Mutating a helical minibinder against a Flavobacterium DUF4468 protein

The starting design was a 64-residue minibinder whose two helices met a largely β-stranded surface on the target, a DUF4468 domain-containing protein from Flavobacterium.

Target: MRIVLFCFFFFSLFTFSQEKKVVDLLNKQLMKEIKKFSDEDSLKIIQPFHVDESKKLVLEVEKYNSYSEQWEVIKAEVPLDKISGFIRDINVIFETEYNDVSETITTYNEKRELLTTNTRNTNMFFTQISKENNIKSFRNAVLKAFKRAGFSINSEFWAN

Starting binder: MEEKKEKKLKTIYLSLRILLHDIDRLIATNGGKLDEEMLEMILKMVEDFMEKIEEIIKELEEEE

A model of the two together, with the target as the first chain:
């Protein structure tokens, strides 16, 4: 009984540290892109990548949507254990199988007046990482950190 | 050579999934209603997608 409790405690600390490593890798790459490509991007980070008390990966950003001509604040949340894929086609995306990503989209007009707030579920968590080419070392580090945290994810498609 | 073509086909497929995701998001911001203004936005999104596909096709032709 007591040995099992100690093992559980140390296992929990290790998995927590690997979850933090995932978060740190994501934030580092995103902030690198924001600094390097600041002229090309309307993106503002409201809440950086973090894992909440429910073990969900969270990111909240503000960006301009040129199709609707509105500012959008997008909060994306996904349970870590529901992530099944890590893919890239220009955008770096975490995939789920059963619409496990919750997106809350708040829209504002060009005068920054609130228009709408809507929540929906989807299969794709957009990391907002999209600018830098040839980041396979980042991809591999994230996959390694997920595996060490006890999650099984694949990366069957990764363009540049 | 076939590996490059397979990757471009997967790129097209992912691009289509992203387009559908973005259309669904846009409709959701309008309370799930599809009106004329929303249709015009969607048509522009589809046009941009088609331009991306044409570029991919052109790249495949140039590599042959």

All structures and binding effects described here came from computer modelling rather than measurement.

Helix 1 made most of the interface. Its K10, L14, I18, H21 and T29 lay along the target from F157, past I87, I93 and F126, to I105. Alongside them, binder R17, D24 and R25 formed salt bridges with target E95, R120 and E103, respectively. On helix 2, M41, K44, M45 and D48 gathered around the target's loop residue Y67. Each round mutated the reference, meaning the best binder up to that point, and was compared with it.

Round 1. L14->V with D24->A, both on helix 1, was predicted to leave the stability of the complex about the same. The shorter valine lost target I87 but kept D89 and F157, while alanine gave up the salt bridge to target R120. New packing by binder T11, R17 and I18 may have compensated. The reference stayed.

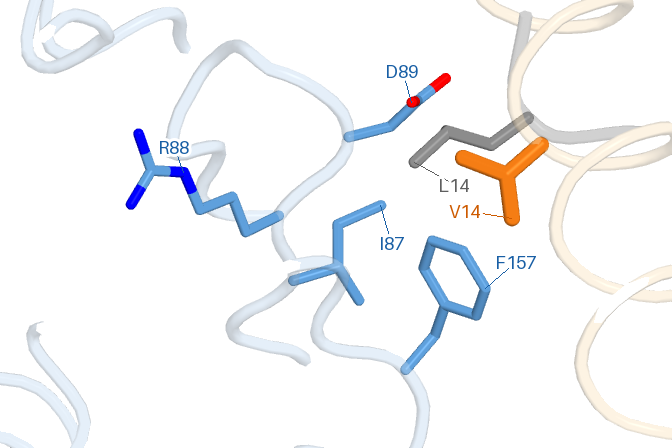
L14->V near target I87, D89 and F157, with the old side chain gray, the new one orange and target residues blue. Here and below, any dashes link polar atoms that lie close in one sampled model; the discussion ignores those that don't recur across predictions.

Round 2. K10->M, on helix 1, made no appreciable difference to predicted stability and was not kept. Methionine rested against target F157 as lysine had, suggesting that this contact did not need a positive charge.

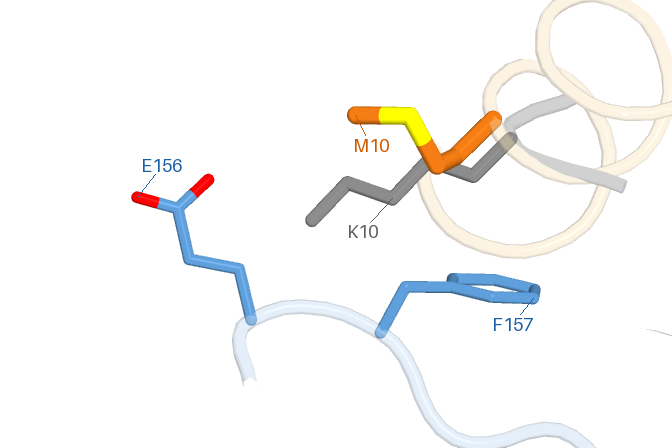
K10->M beside target E156 and F157.

Round 3. With K10->N, the modelled complex was again about as stable as the reference, which stayed. Even this short, polar side chain reached target F157, so the position appeared tolerant of both size and polarity.

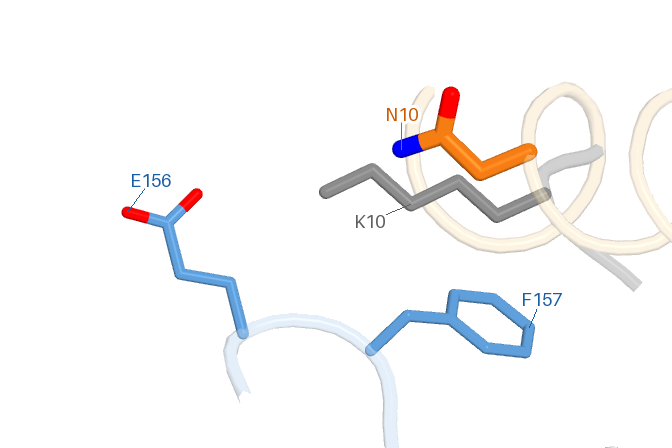
K10->N beside target E156 and F157.

Round 4. R17->Q with R25->F was predicted to destabilize the complex strongly and was dropped. The variant could not be placed reliably on the target. Both arginines had paired with target glutamates, E95 and E103, so losing those charges is a plausible cause, though the mutations could not be judged separately.

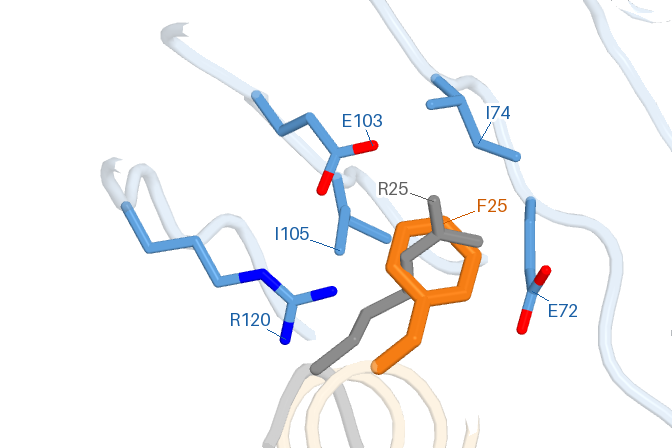
R25->F among target E72, I74, E103, I105 and R120.

Round 5. Combining T29->Q on helix 1 with M45->V on helix 2 destabilized the predicted complex, and neither was kept. Threonine had sat against target I105 and T107, and methionine against Y67. Glutamine might have fitted poorly, or valine fallen short of the tyrosine, but the binding pose was too uncertain to tell.

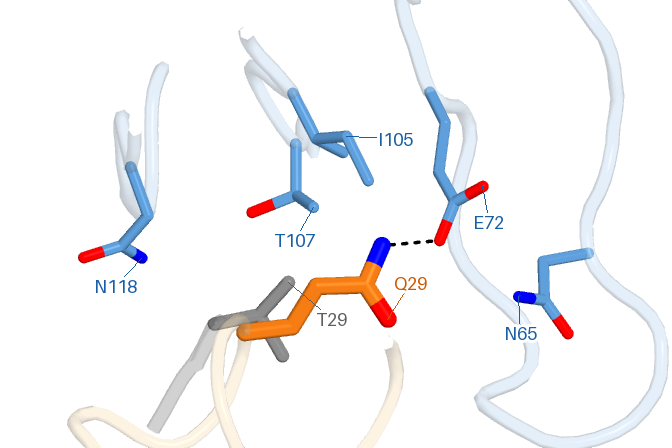
T29->Q near target N65, E72, I105, T107 and N118.

Round 6. The helix 1 pair S15->V and A28->Q was predicted to destabilize the complex and was set aside. Serine had hydrogen-bonded to target D89, which a valine side chain cannot do, while alanine had only grazed target N118 and R120. With no dependable model of the variant, neither mutation could be singled out.

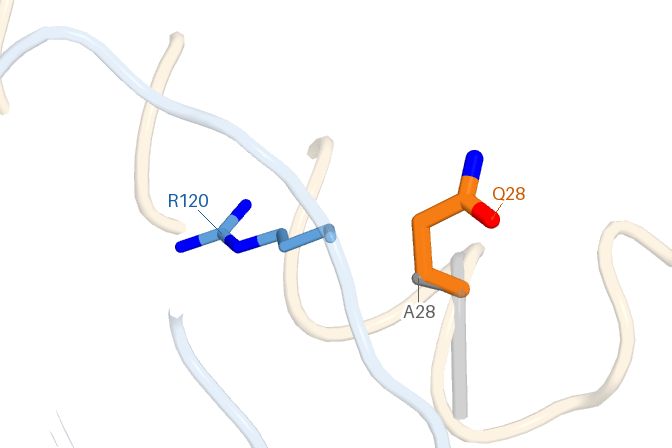
A28->Q beside target R120.

Round 7. I18->N together with R25->I brought a large predicted destabilization, so the reference stood. No convincing bound arrangement emerged. The pair put a polar amide where isoleucine had met the hydrophobic target residues I93 and F126, and also removed the charge that had paired with target E103. Either could have been costly.

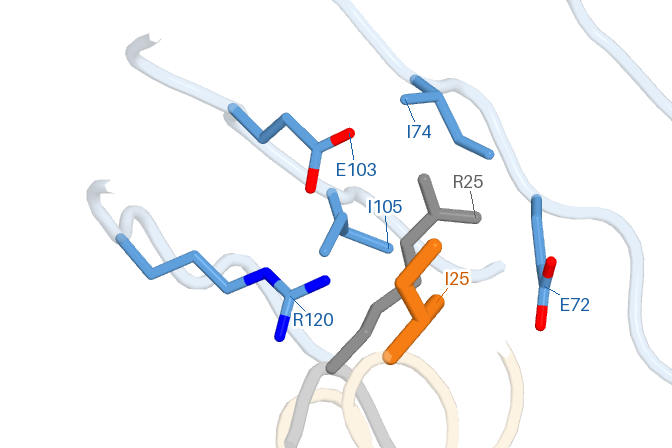
R25->I among target E72, I74, E103, I105 and R120.

Round 8. M45->N alone was predicted to destabilize the complex severely and was discarded. Methionine's long, flexible, nonpolar side chain suits an aromatic ring like that of target Y67, and a short amide would probably cover it poorly. The variant's pose was unresolved, but the result suggested that M45->V could have contributed to the loss in round 5.

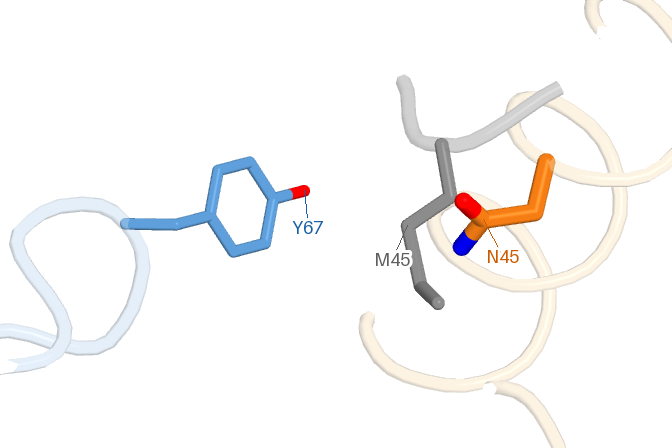
M45->N beside target Y67.

Round 9. H21->F, on helix 1, was predicted to stabilize the complex strongly and became the new reference. Phenylalanine kept histidine's packing against target R120, T122, M124 and F126, and a hydrogen bond to R120 was now made through the backbone. The larger, less polar ring probably suited the methionine and phenylalanine there better. Binder R17, R25 and A28 also gained packing on target M124, I74 and R120, respectively, while binder S15 lost its hydrogen bond to target D89.

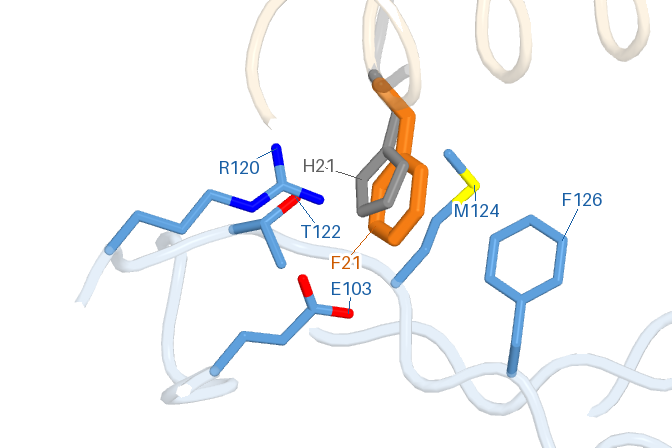
H21->F among target E103, R120, T122, M124 and F126.

Round 10. R25->K further stabilized the modelled complex and was carried forward. Arginine had bridged to target E103, but with its charge close to that of target R120. Lysine bridged to target E72 instead and still lay against I105 and R120, although it lost I74. The likely benefit was keeping a salt bridge while easing the repulsion.

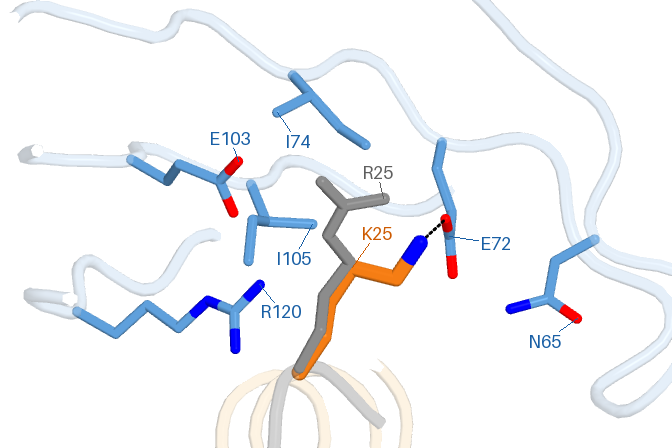
R25->K among target N65, E72, I74, E103, I105 and R120.

Round 11. Predicted stability was essentially unchanged by S15->F, which was not adopted. Serine no longer had a consistent target partner, and the ring merely brushed target I90, apparently adding little buried surface.

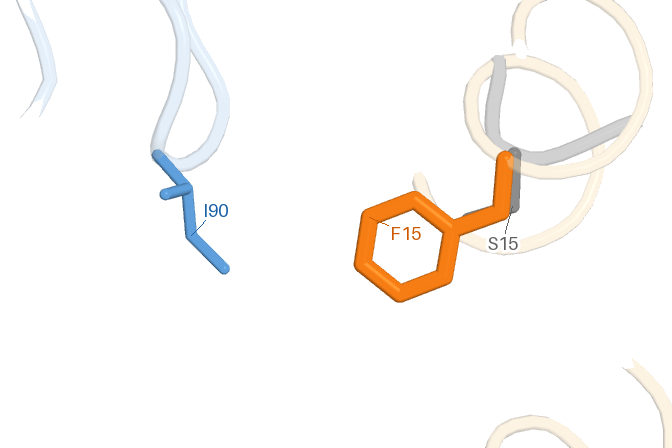
S15->F beside target I90.

Round 12. K4->E, near the start of helix 1, was predicted neither to stabilize nor to destabilize the complex, and the reference stayed. Neither side chain made lasting contact with the target, which presumably explains why reversing the charge mattered so little.

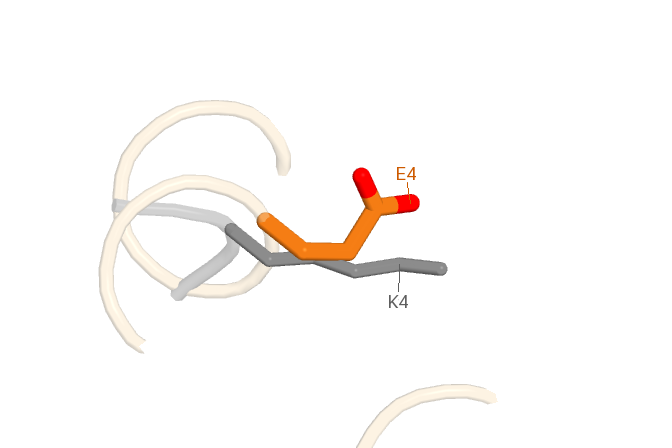
K4->E, with no target residue close enough to be drawn.

Round 13. For K10->H with R17->L, the prediction was a strong destabilization, and both were dropped. The variant had no trustworthy pose. Position 10 had tolerated other residues against target F157, so suspicion fell on R17->L: leucine might still touch target M124 but could not pair with E95. This agreed with round 4, although R17 was never mutated alone.

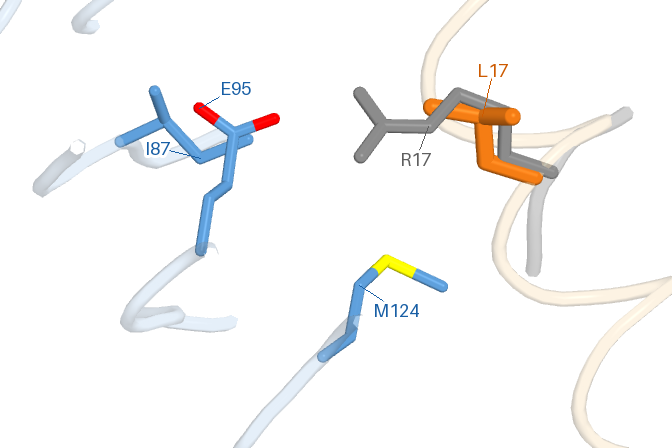
R17->L laid onto the earlier design's pose, near target I87, E95 and M124.

Round 14. T11->S on helix 1 with I56->R on helix 2 was predicted to stabilize the complex, and both entered the reference. Threonine had simply rested against target D89, whereas serine hydrogen-bonded to it and touched F157. Isoleucine had made no regular contact, but the longer arginine formed a salt bridge with target D89, lay against I90 and hydrogen-bonded to the backbone of N160. Both mutations gave the aspartate a polar partner, so the gain could not be assigned to either alone.

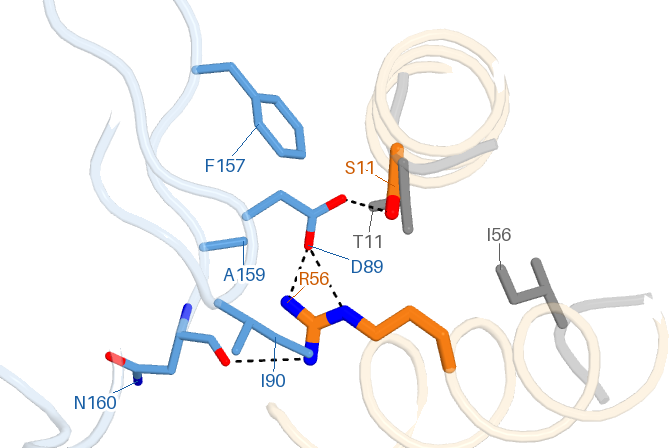
T11->S and I56->R near target D89, I90, F157, A159 and N160.

Round 15. K5->L on helix 1 with K44->R on helix 2 destabilized the computed complex and was not retained. Locally, little changed: position 5 stayed clear of the target and position 44 stayed on target Y67. Elsewhere, binder K7 gained target A159, but S11 lost target F157, and R56 lost target I90 and the N160 backbone. Those losses may account for the result, though how either mutation would cause them was unclear.

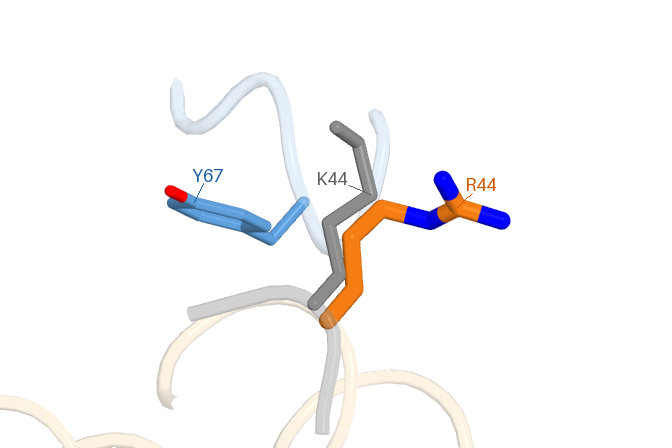
K44->R beside target Y67.

Round 16. S15->F, now in the background containing S11 and R56, had no clear effect on predicted stability and was left out. The ring lay against target D89, which serine had barely reached, but a nonpolar ring has little to offer a carboxylate.

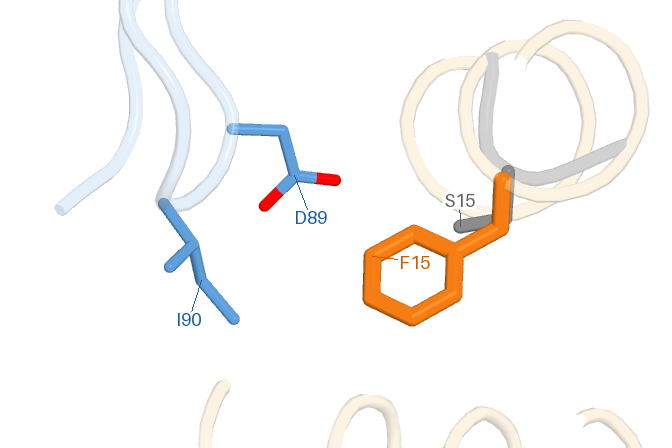
S15->F near target D89 and I90.

Round 17. K25->Q was predicted to destabilize the complex, so lysine stayed. Glutamine kept the packing on target I105 and R120 but traded the E72 salt bridge for a hydrogen bond to E103. Binder F21 also lost contact with target E103, and A28 with R120. Since glutamine also avoids repelling R120, lysine's advantage probably involved its own charge pairing.

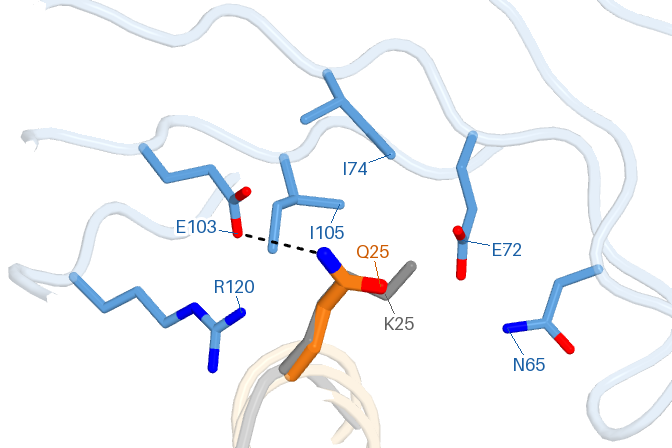
K25->Q among target N65, E72, I74, E103, I105 and R120.

The best design overall was the reference from round 14, carrying T11->S, H21->F, R25->K and I56->R. It was predicted to form a far more stable complex than the starting binder, with a confidently modelled interface.

Final binder: MEEKKEKKLKSIYLSLRILLFDIDKLIATNGGKLDEEMLEMILKMVEDFMEKIEERIKELEEEE

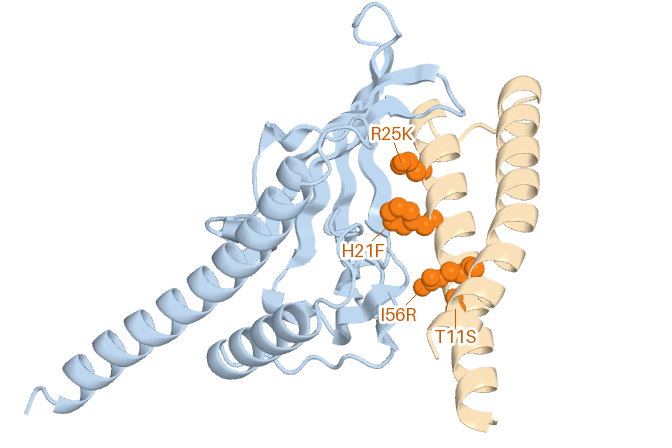
The whole final complex, with the target pale blue, the binder pale orange and side chains that differ from the start shown as orange spheres.

For this target, the predictions favored a hydrophobic strip on helix 1, with phenylalanine at binder position 21 against target M124 and F126, supported by L14 and I18. On helix 2, they favored methionine at 45 against target Y67. Around these contacts, they favored partners for the target's acids: lysine at 25 for E72, serine at 11 together with arginine at 56 for D89, and, on less direct evidence, arginine at 17 for E95. Binder positions 4 and 10 tolerated the single mutations tried, and extra bulk at 15 brought no gain. The models argued against a short polar residue at 45, a neutral residue or a return to arginine at 25 and, more tentatively, an uncharged residue at 17 or a polar one at 18.